# Side-chain replacements in a nanobody against a Terriglobus LysM protein

The target is a LysM peptidoglycan-binding domain-containing protein from Terriglobus, possibly a single domain of it.

Target sequence: MADQAALEQKYAKVGQVLTGFSDVGSKMDGIFMNGDKLVLKCEVPSKVVVNRVWDTIKQVDPSYSDFEIQMAQTGPDEQPYTIKHGDTLSAICQRFYGNANKYPQVAQANHADANNIPVGTTIQLPVLS

Starting nanobody, numbered sequentially along the chain: QVQLQESGGGLEQPGGSLRLSCATSGVLLWLYNVGWYRQAPGKQRELVATFLYNGRTDYADFVEGRFTISRDNAKNTVYLQMNGLRPEDTAVYYCHAVRLFSENIPNRDYWGQGTQVTVSS

A model of the two together, with the target as the first chain:
């Protein structure tokens, strides 16, 4: 039968990605076994983060037959993000989409110069495919 | 089996720096709060800093911006960078870990053996 500790180790990247969004409102509510599946219960701030978490689950195991996520979206589909010192748009896109190459689309959606977005500017991270 | 091993203690002069390391095993850092306590002779053990499972950090007021806690998930290690050391920082520093999110098991505390920090007067 499935071992909870082993499944927690297998899906640790999912947990790390989820908890890495705590600054924008992600929250882990619980982790437990239901039969042979590890269940993660959480709250996420946007559809952008929902998609990022799902992409991470599928990267761990495309079948995810031993994992269940109970994700409640608490905010809008697009993700607001305030530019901090040292940010680059490509690094933000690697974080929120798992793909740094999304940065031209994000810059265009915000009518912004990808190479010069002032610290303190709030941009909207759109839902992308 | 959870194990915590501290290192990096030693003797320093006032104003000096030390970096403490807590190597963890059996700890999935995304499910634990891991931090540092200290105890000087004849005093109660007191919180210095903690790195929460969700990436947030908490510091005791006496730290006054001098110490920084950090976490390296790939190495399963938590660090305490101690700058601006003062004689009153002299103590044994203990790594402390608390397991969270367990349906059938209450939160569990784990302690390291401690590492001595001595700041000359």
């Amino acid at each position: 039968m499935a071992d909870q500790a082993a499944l927690e180790q297998k899906y640790a990247k999912v947990g790390q990605v989820l908890t890495g969004f705590s600054d924008v409102g992600s929250k882990m509510d619980g982790i437990f076994m239901n039969g042979d599946k590890l269940v993660l219960k959480c709250e996420v701030p946007s559809k952008v983060v929902v998609n990022r978490v799902w992409d991470t689950i599928k990267q761990v195991d495309p079948s995810y037959s031993d994992f269940e996520i109970q994700m409640a979206q608490t905010g809008p589909d697009e993700q607001p993000y305030t530019i901090k010192h040292g940010d680059t748009l490509s690094a933000i896109c690697q974080r929120f989409y798992g793909n740094a190459n999304k940065y031209p689309q994000v810059a265009q959606a915000n009518h912004a110069d990808a190479n010069n977005i002032p610290v303190g500017t709030t941009i909207q991270l759109p839902v992308l495919s | 089996q959870v194990q915590l091993q501290e290192s990096g203690g030693g003797l320093e002069q006032p104003g000096g720096s030390l970096r403490l390391s807590c190597a963890t095993s059996g700890v999935l850092l995304w499910l634990y709060n891991v931090g540092w306590y200290r105890q000087a002779p004849g005093k109660q053990r007191e919180l210095v800093a903690t790195f929460l499972y969700n990436g947030r950090t908490d510091y005791a007021d006496f730290v006054e911006g001098r110490f920084t806690i950090s976490r390296d998930n790939a190495k399963n290690t938590v660090y305490l960078q101690m700058n601006g050391l003062r004689p009153e920082d002299t103590a044994v520093y203990y790594c402390h870990a608390v397991r969270l999110f367990s349906e059938n098991i209450p939160n569990r505390d784990y302690w390291g053996q401690g590492t001595q920090v001595t700041v000359s007067s």

All structures and binding outcomes here are computed predictions, with no affinity measurements behind them.

## 1. Candidate L28Y/L31A/F101L

The predicted outcome of L28Y/L31A/F101L is a large loss of binding. In the starting design, CDR1 residue L28 rests against target E8 and Q9, L31 against target E8 and I31, and CDR3 residue F101 against target M28. The candidate has no reliable bound structure. One side chain grows while two shrink, which may spoil the fit, but no single replacement can be blamed.

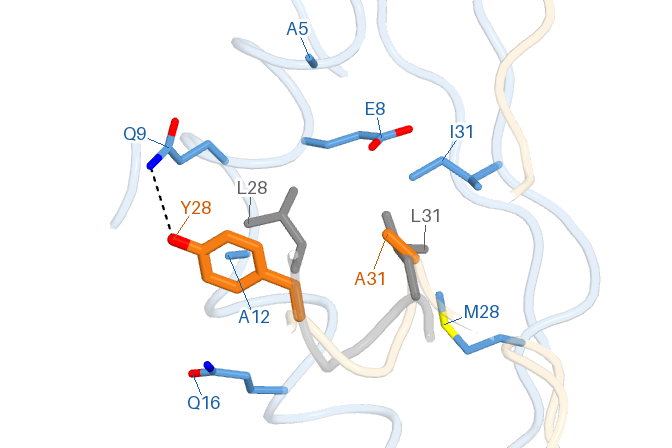
L28Y and L31A near target E8, Q9 and I31, with old side chains gray, new ones orange and target residues blue. The close-ups each come from a single predicted structure, whose polar contacts are dashed; the discussion ignores those that don't recur across predictions.

## 2. Candidate L31I/F101R

Predicted binding, given L31I/F101R, drops sharply, and the nanobody cannot be placed with confidence. Isoleucine keeps binder position 31 hydrophobic but moves the branch closer to the backbone. Arginine puts a charge where a phenyl ring lay against target M28. Either could disturb the nonpolar packing, and the starting design remains the incumbent.

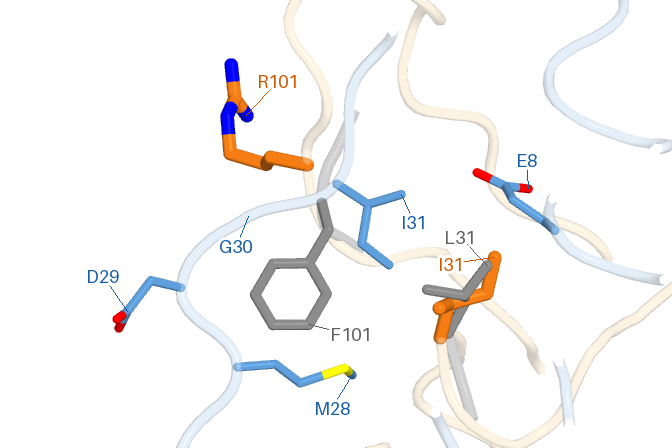
L31I and F101R with target E8, M28, D29, G30 and I31.

## 3. Candidate W30F

For predicted binding, W30F is beneficial. The CDR1 tryptophan spans target helix residues E8, A12 and G15 and strand residues M28 and I31. Phenylalanine keeps A12, G15 and M28, gives up E8 and I31, and adds Q16. Alanine and glycine leave room on a helix face for a flat ring, and the smaller ring may settle there more easily. This candidate becomes the incumbent.

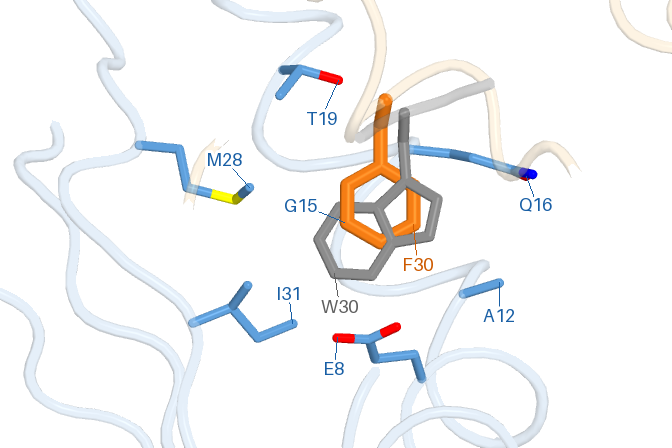
W30F among target E8, A12, G15, Q16, M28 and I31.

## 4. Candidate L31V

Against the target, the L31V form is predicted to perform worse than the incumbent. Binder L31 lies against target E8, whereas valine loses that contact and only grazes target I31. Being one carbon shorter, it probably cannot reach the aliphatic part of the glutamate. Leucine is retained.

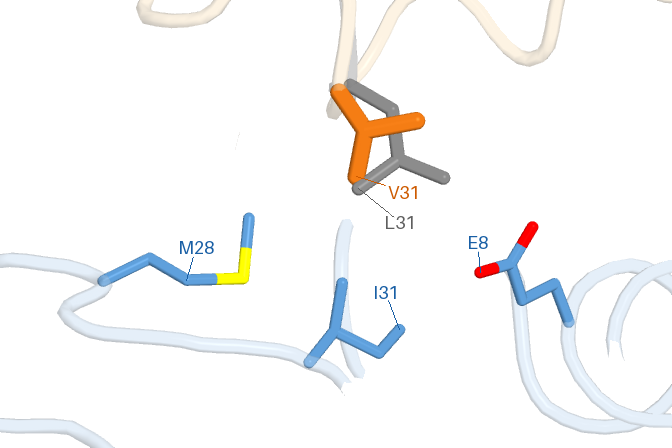
L31V beside target E8, M28 and I31.

## 5. Candidate L28Y/L31D

The takeaway for L28Y/L31D is that predicted binding deteriorates severely. The two leucines normally cover target E8, with L28 also reaching Q9, and no dependable complex emerges without them. Aspartate would bring a negative charge close to E8, and tyrosine may be too bulky, although their effects are not separated. The incumbent stands.

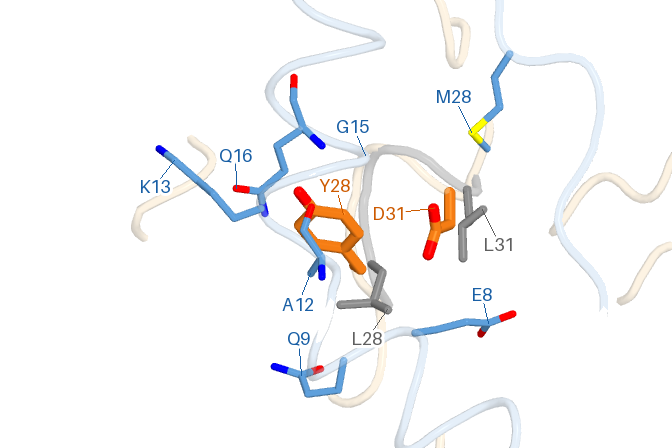
L28Y and L31D, overlaid on the earlier design's pose, near target E8, Q9 and A12.

## 6. Candidate L52F/Y53H/N54T

The outcome of L52F/Y53H/N54T, all in CDR2, is no real change in predicted binding. Binder position 52 has no persistent target contact with either residue. H53 only brushes target T19, which tyrosine lay against, and T54 takes over the contact of asparagine with target loop residue S22. Elsewhere, binder F101 gains a contact with target G30. These small shifts may offset one another, and the candidate is not adopted.

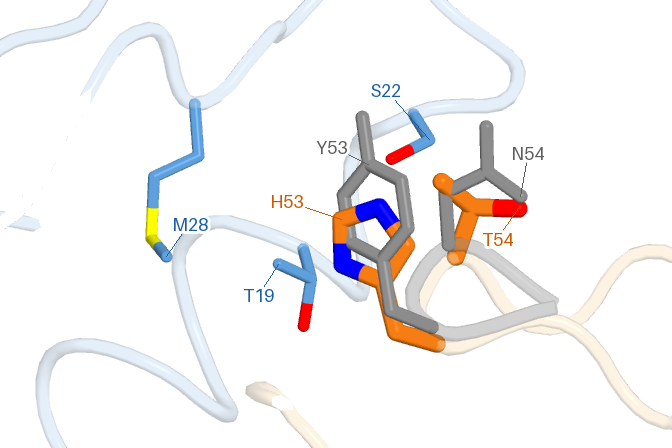
Y53H and N54T with target T19, S22 and M28.

## 7. Candidate F30G

Modelled binding, given F30G, drops steeply. Glycine removes the ring that covers target A12, G15, Q16 and M28, and no credible binding mode remains. Because this replacement is made alone, it shows how much the model depends on binder position 30. Both the lost packing and a more flexible CDR1 could contribute. Phenylalanine stays.

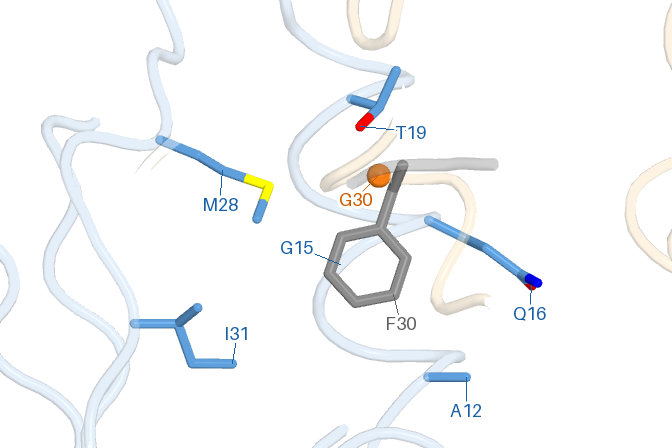
F30G facing target A12, G15, Q16 and M28.

## 8. Candidate Y53H/N54T/V98R

For binding to the target, Y53H/N54T/V98R is predicted to be beneficial. As in candidate 6, H53 keeps only a marginal contact with target T19, and T54 sits against target S22. CDR3 position 98 makes no lasting contact as valine or arginine.

The same CDR2 pair gives no gain alongside L52F, so V98R may help indirectly, or L52F may mask a benefit. The contacts at these positions do not explain the improvement. All three replacements enter the incumbent.

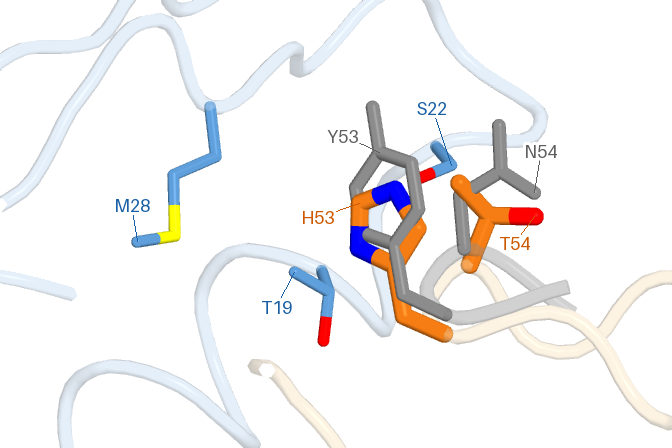
Y53H and N54T near target T19, S22 and M28.

## 9. Candidate F30P/F101V

The F30P/F101V form is expected to perform far worse than the incumbent. In the incumbent, F30 now contacts target A12, G15, M28 and I31, while F101 lies along target strand residues M28, D29 and G30. The candidate loses both aromatic rings and has no well-defined placement. Proline and valine offer much less surface, and proline may also distort CDR1. Neither is kept.

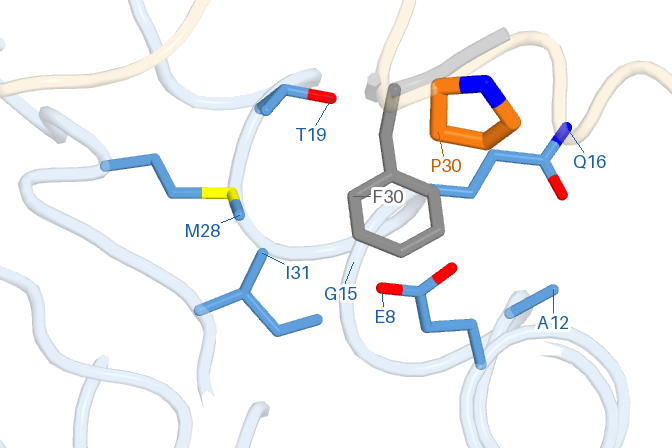
F30P, overlaid on the earlier design's pose, with target A12, G15, M28 and I31.

## 10. Candidate F30L/E103S

With F30L/E103S, the takeaway is that computed binding deteriorates greatly. The bound arrangement becomes uncertain, and the incumbent is unchanged. Binder E103, in CDR3, has no stable target contact to lose, so suspicion falls on position 30. Leucine is hydrophobic but lacks the flat face that phenylalanine presents to target A12 and G15. An indirect effect of E103S cannot be excluded.

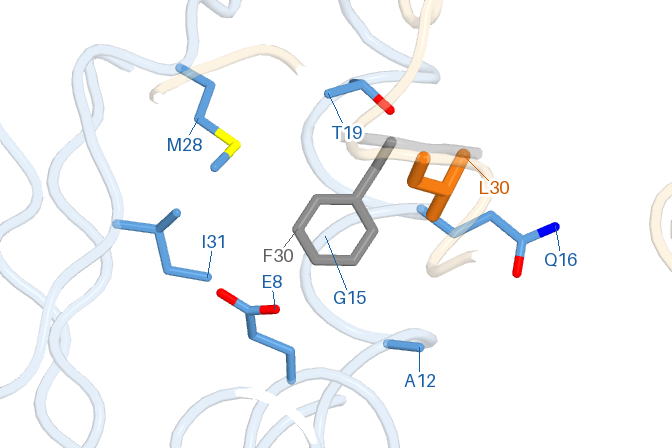
F30L, overlaid on the earlier design's pose, near target A12, G15, M28 and I31.

## 11. Candidate F30L/T54H/R99N

The expected outcome of F30L/T54H/R99N is a major loss of binding, with no trustworthy model of the complex. Three contacts are altered together: the ring at binder position 30, T54 against target S22, and the salt bridge from CDR3 residue R99 to target E8. Asparagine is too short and uncharged to reproduce that bridge. F30L is shared with candidate 10 and could account for both results, but it is never tested alone. The incumbent is retained.

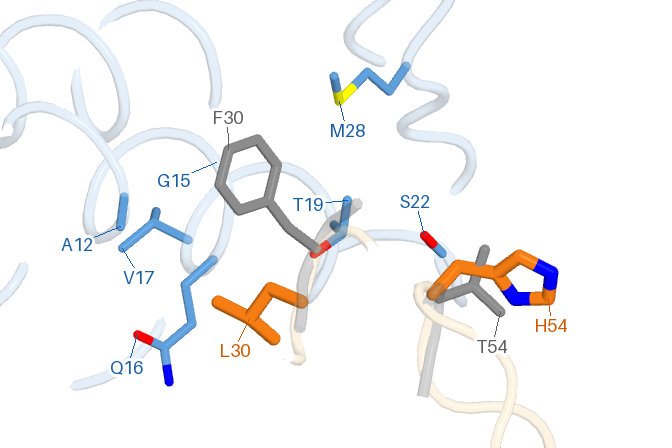
F30L and T54H, overlaid on the earlier design's pose, with target A12, G15, S22 and M28.

## 12. Candidate F30W/H53Y/L100V

Predicted binding, given F30W/H53Y/L100V, drops. Tryptophan keeps the contacts of phenylalanine and adds target E8, while Y53 engages target T19 and M28. CDR3 position 100 has no consistent contact before or after, and binder T54 loses target S22. The larger rings thus touch more of the target without helping, perhaps because they shift the fit. This agrees with candidate 3, though it does not isolate tryptophan, and the incumbent stands.

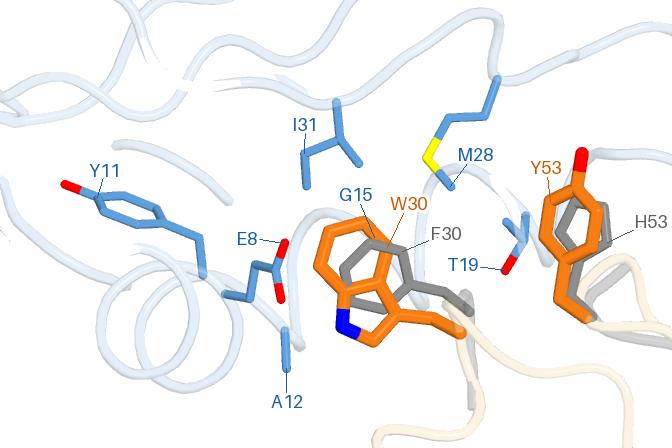
F30W and H53Y among target E8, A12, G15, T19, M28 and I31.

## 13. Candidate L28H/F101D

For modelled binding, L28H/F101D is very harmful, leaving no convincing bound structure. Histidine puts a polar ring where leucine meets target E8 and Q9. Aspartate removes the ring lying along target M28, D29 and G30, and its charge could be repelled by D29. Both are plausible causes, and neither replacement is carried forward.

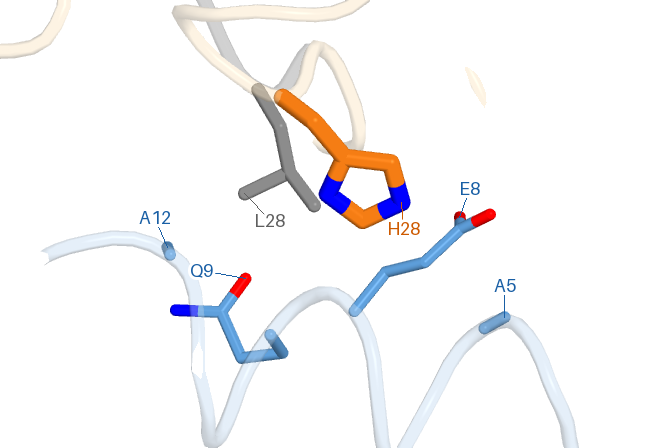
L28H, overlaid on the earlier design's pose, beside target A5, E8, Q9 and A12.

## 14. Candidate L29F/F30Y

Against the target, the L29F/F30Y form is predicted to perform better than the incumbent. Tyrosine preserves the packing on target A12, G15, M28 and I31 and adds a hydrogen bond to the backbone of target E8. Binder position 29 forms no sustained contact with either side chain. Adding a hydroxyl to a ring that already fits is the likeliest source of the gain, although F29 could help by shaping CDR1. Both replacements join the incumbent.

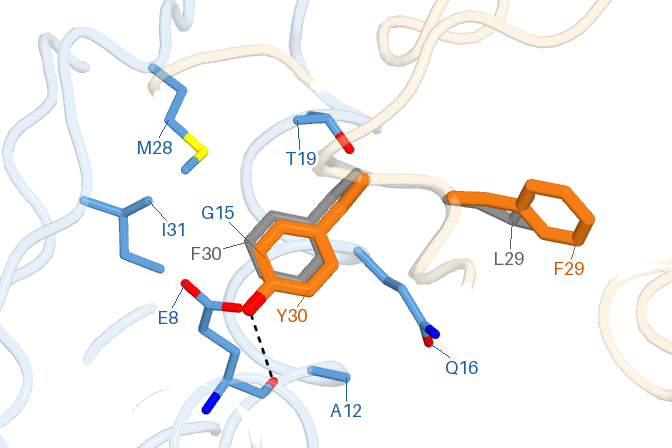
L29F and F30Y with target E8, A12, G15, M28 and I31.

## 15. Candidate Y30W/R99Y

The takeaway for Y30W/R99Y is that predicted binding deteriorates sharply. Tryptophan still covers target A12, G15, M28 and I31 and touches E8, but the hydrogen bond to the E8 backbone disappears. Y99 forms a neutral hydrogen bond to E8 in place of the salt bridge. Binder F101 gains target I31, which evidently does not compensate. Giving up both interactions with E8 probably drives the loss, and the incumbent is kept.

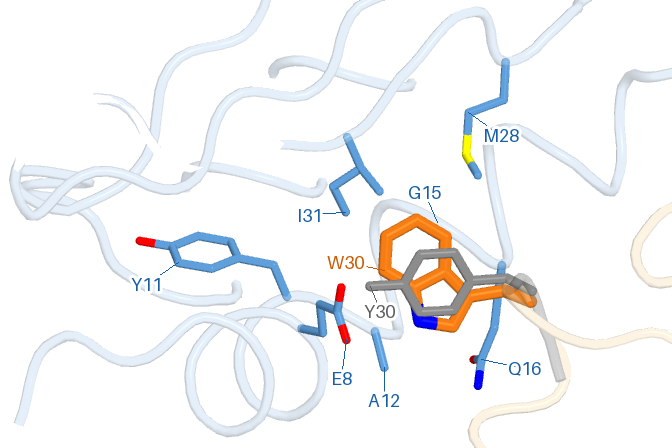
Y30W near target E8, A12, G15, M28 and I31.

## What the target wants from a binder

The best design overall is candidate 14, which carries L29F/W30Y/Y53H/N54T/V98R relative to the start. Its interface is modelled with confidence, and its predicted binding is far better than that of the starting nanobody.

Final sequence: QVQLQESGGGLEQPGGSLRLSCATSGVLFYLYNVGWYRQAPGKQRELVATFLHTGRTDYADFVEGRFTISRDNAKNTVYLQMNGLRPEDTAVYYCHARRLFSENIPNRDYWGQGTQVTVSS

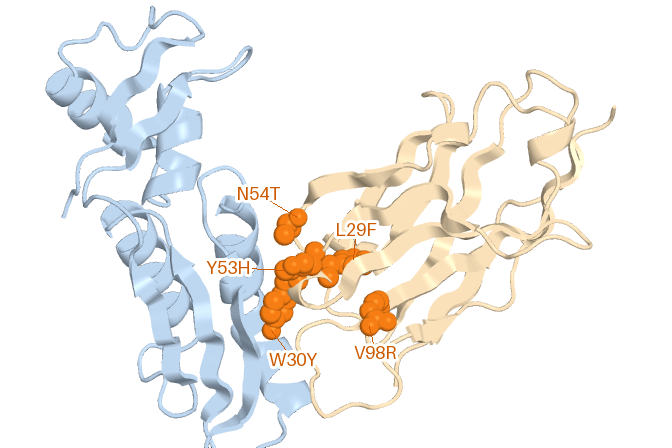
The final complex, with the target pale blue, the binder pale orange and side chains that differ from the start as orange spheres.

The predictions favor a single aromatic ring at binder position 30, bridging target helix residues A12 and G15 and strand residues M28 and I31. Tyrosine appears in the best design and also bonds to the E8 backbone. Phenylalanine outperforms tryptophan, while every candidate with glycine, proline or leucine there fares far worse.

Around target E8, the models favor leucines at binder positions 28 and 31 and a salt bridge from R99. They also favor keeping F101 along target M28, D29 and G30. Of these four positions, only 31 is tested alone, so the evidence for the others comes from combined replacements. CDR2 appears more tolerant, with asparagine or threonine at position 54 meeting target S22, and the individual contributions of binder F29, H53 and R98 remain unresolved.

The predictions argue against shortening L31, removing the charge of R99, replacing F101 with a small or charged residue, and placing acidic side chains near target E8 or D29. They also discourage adding bulk merely to touch more of the target.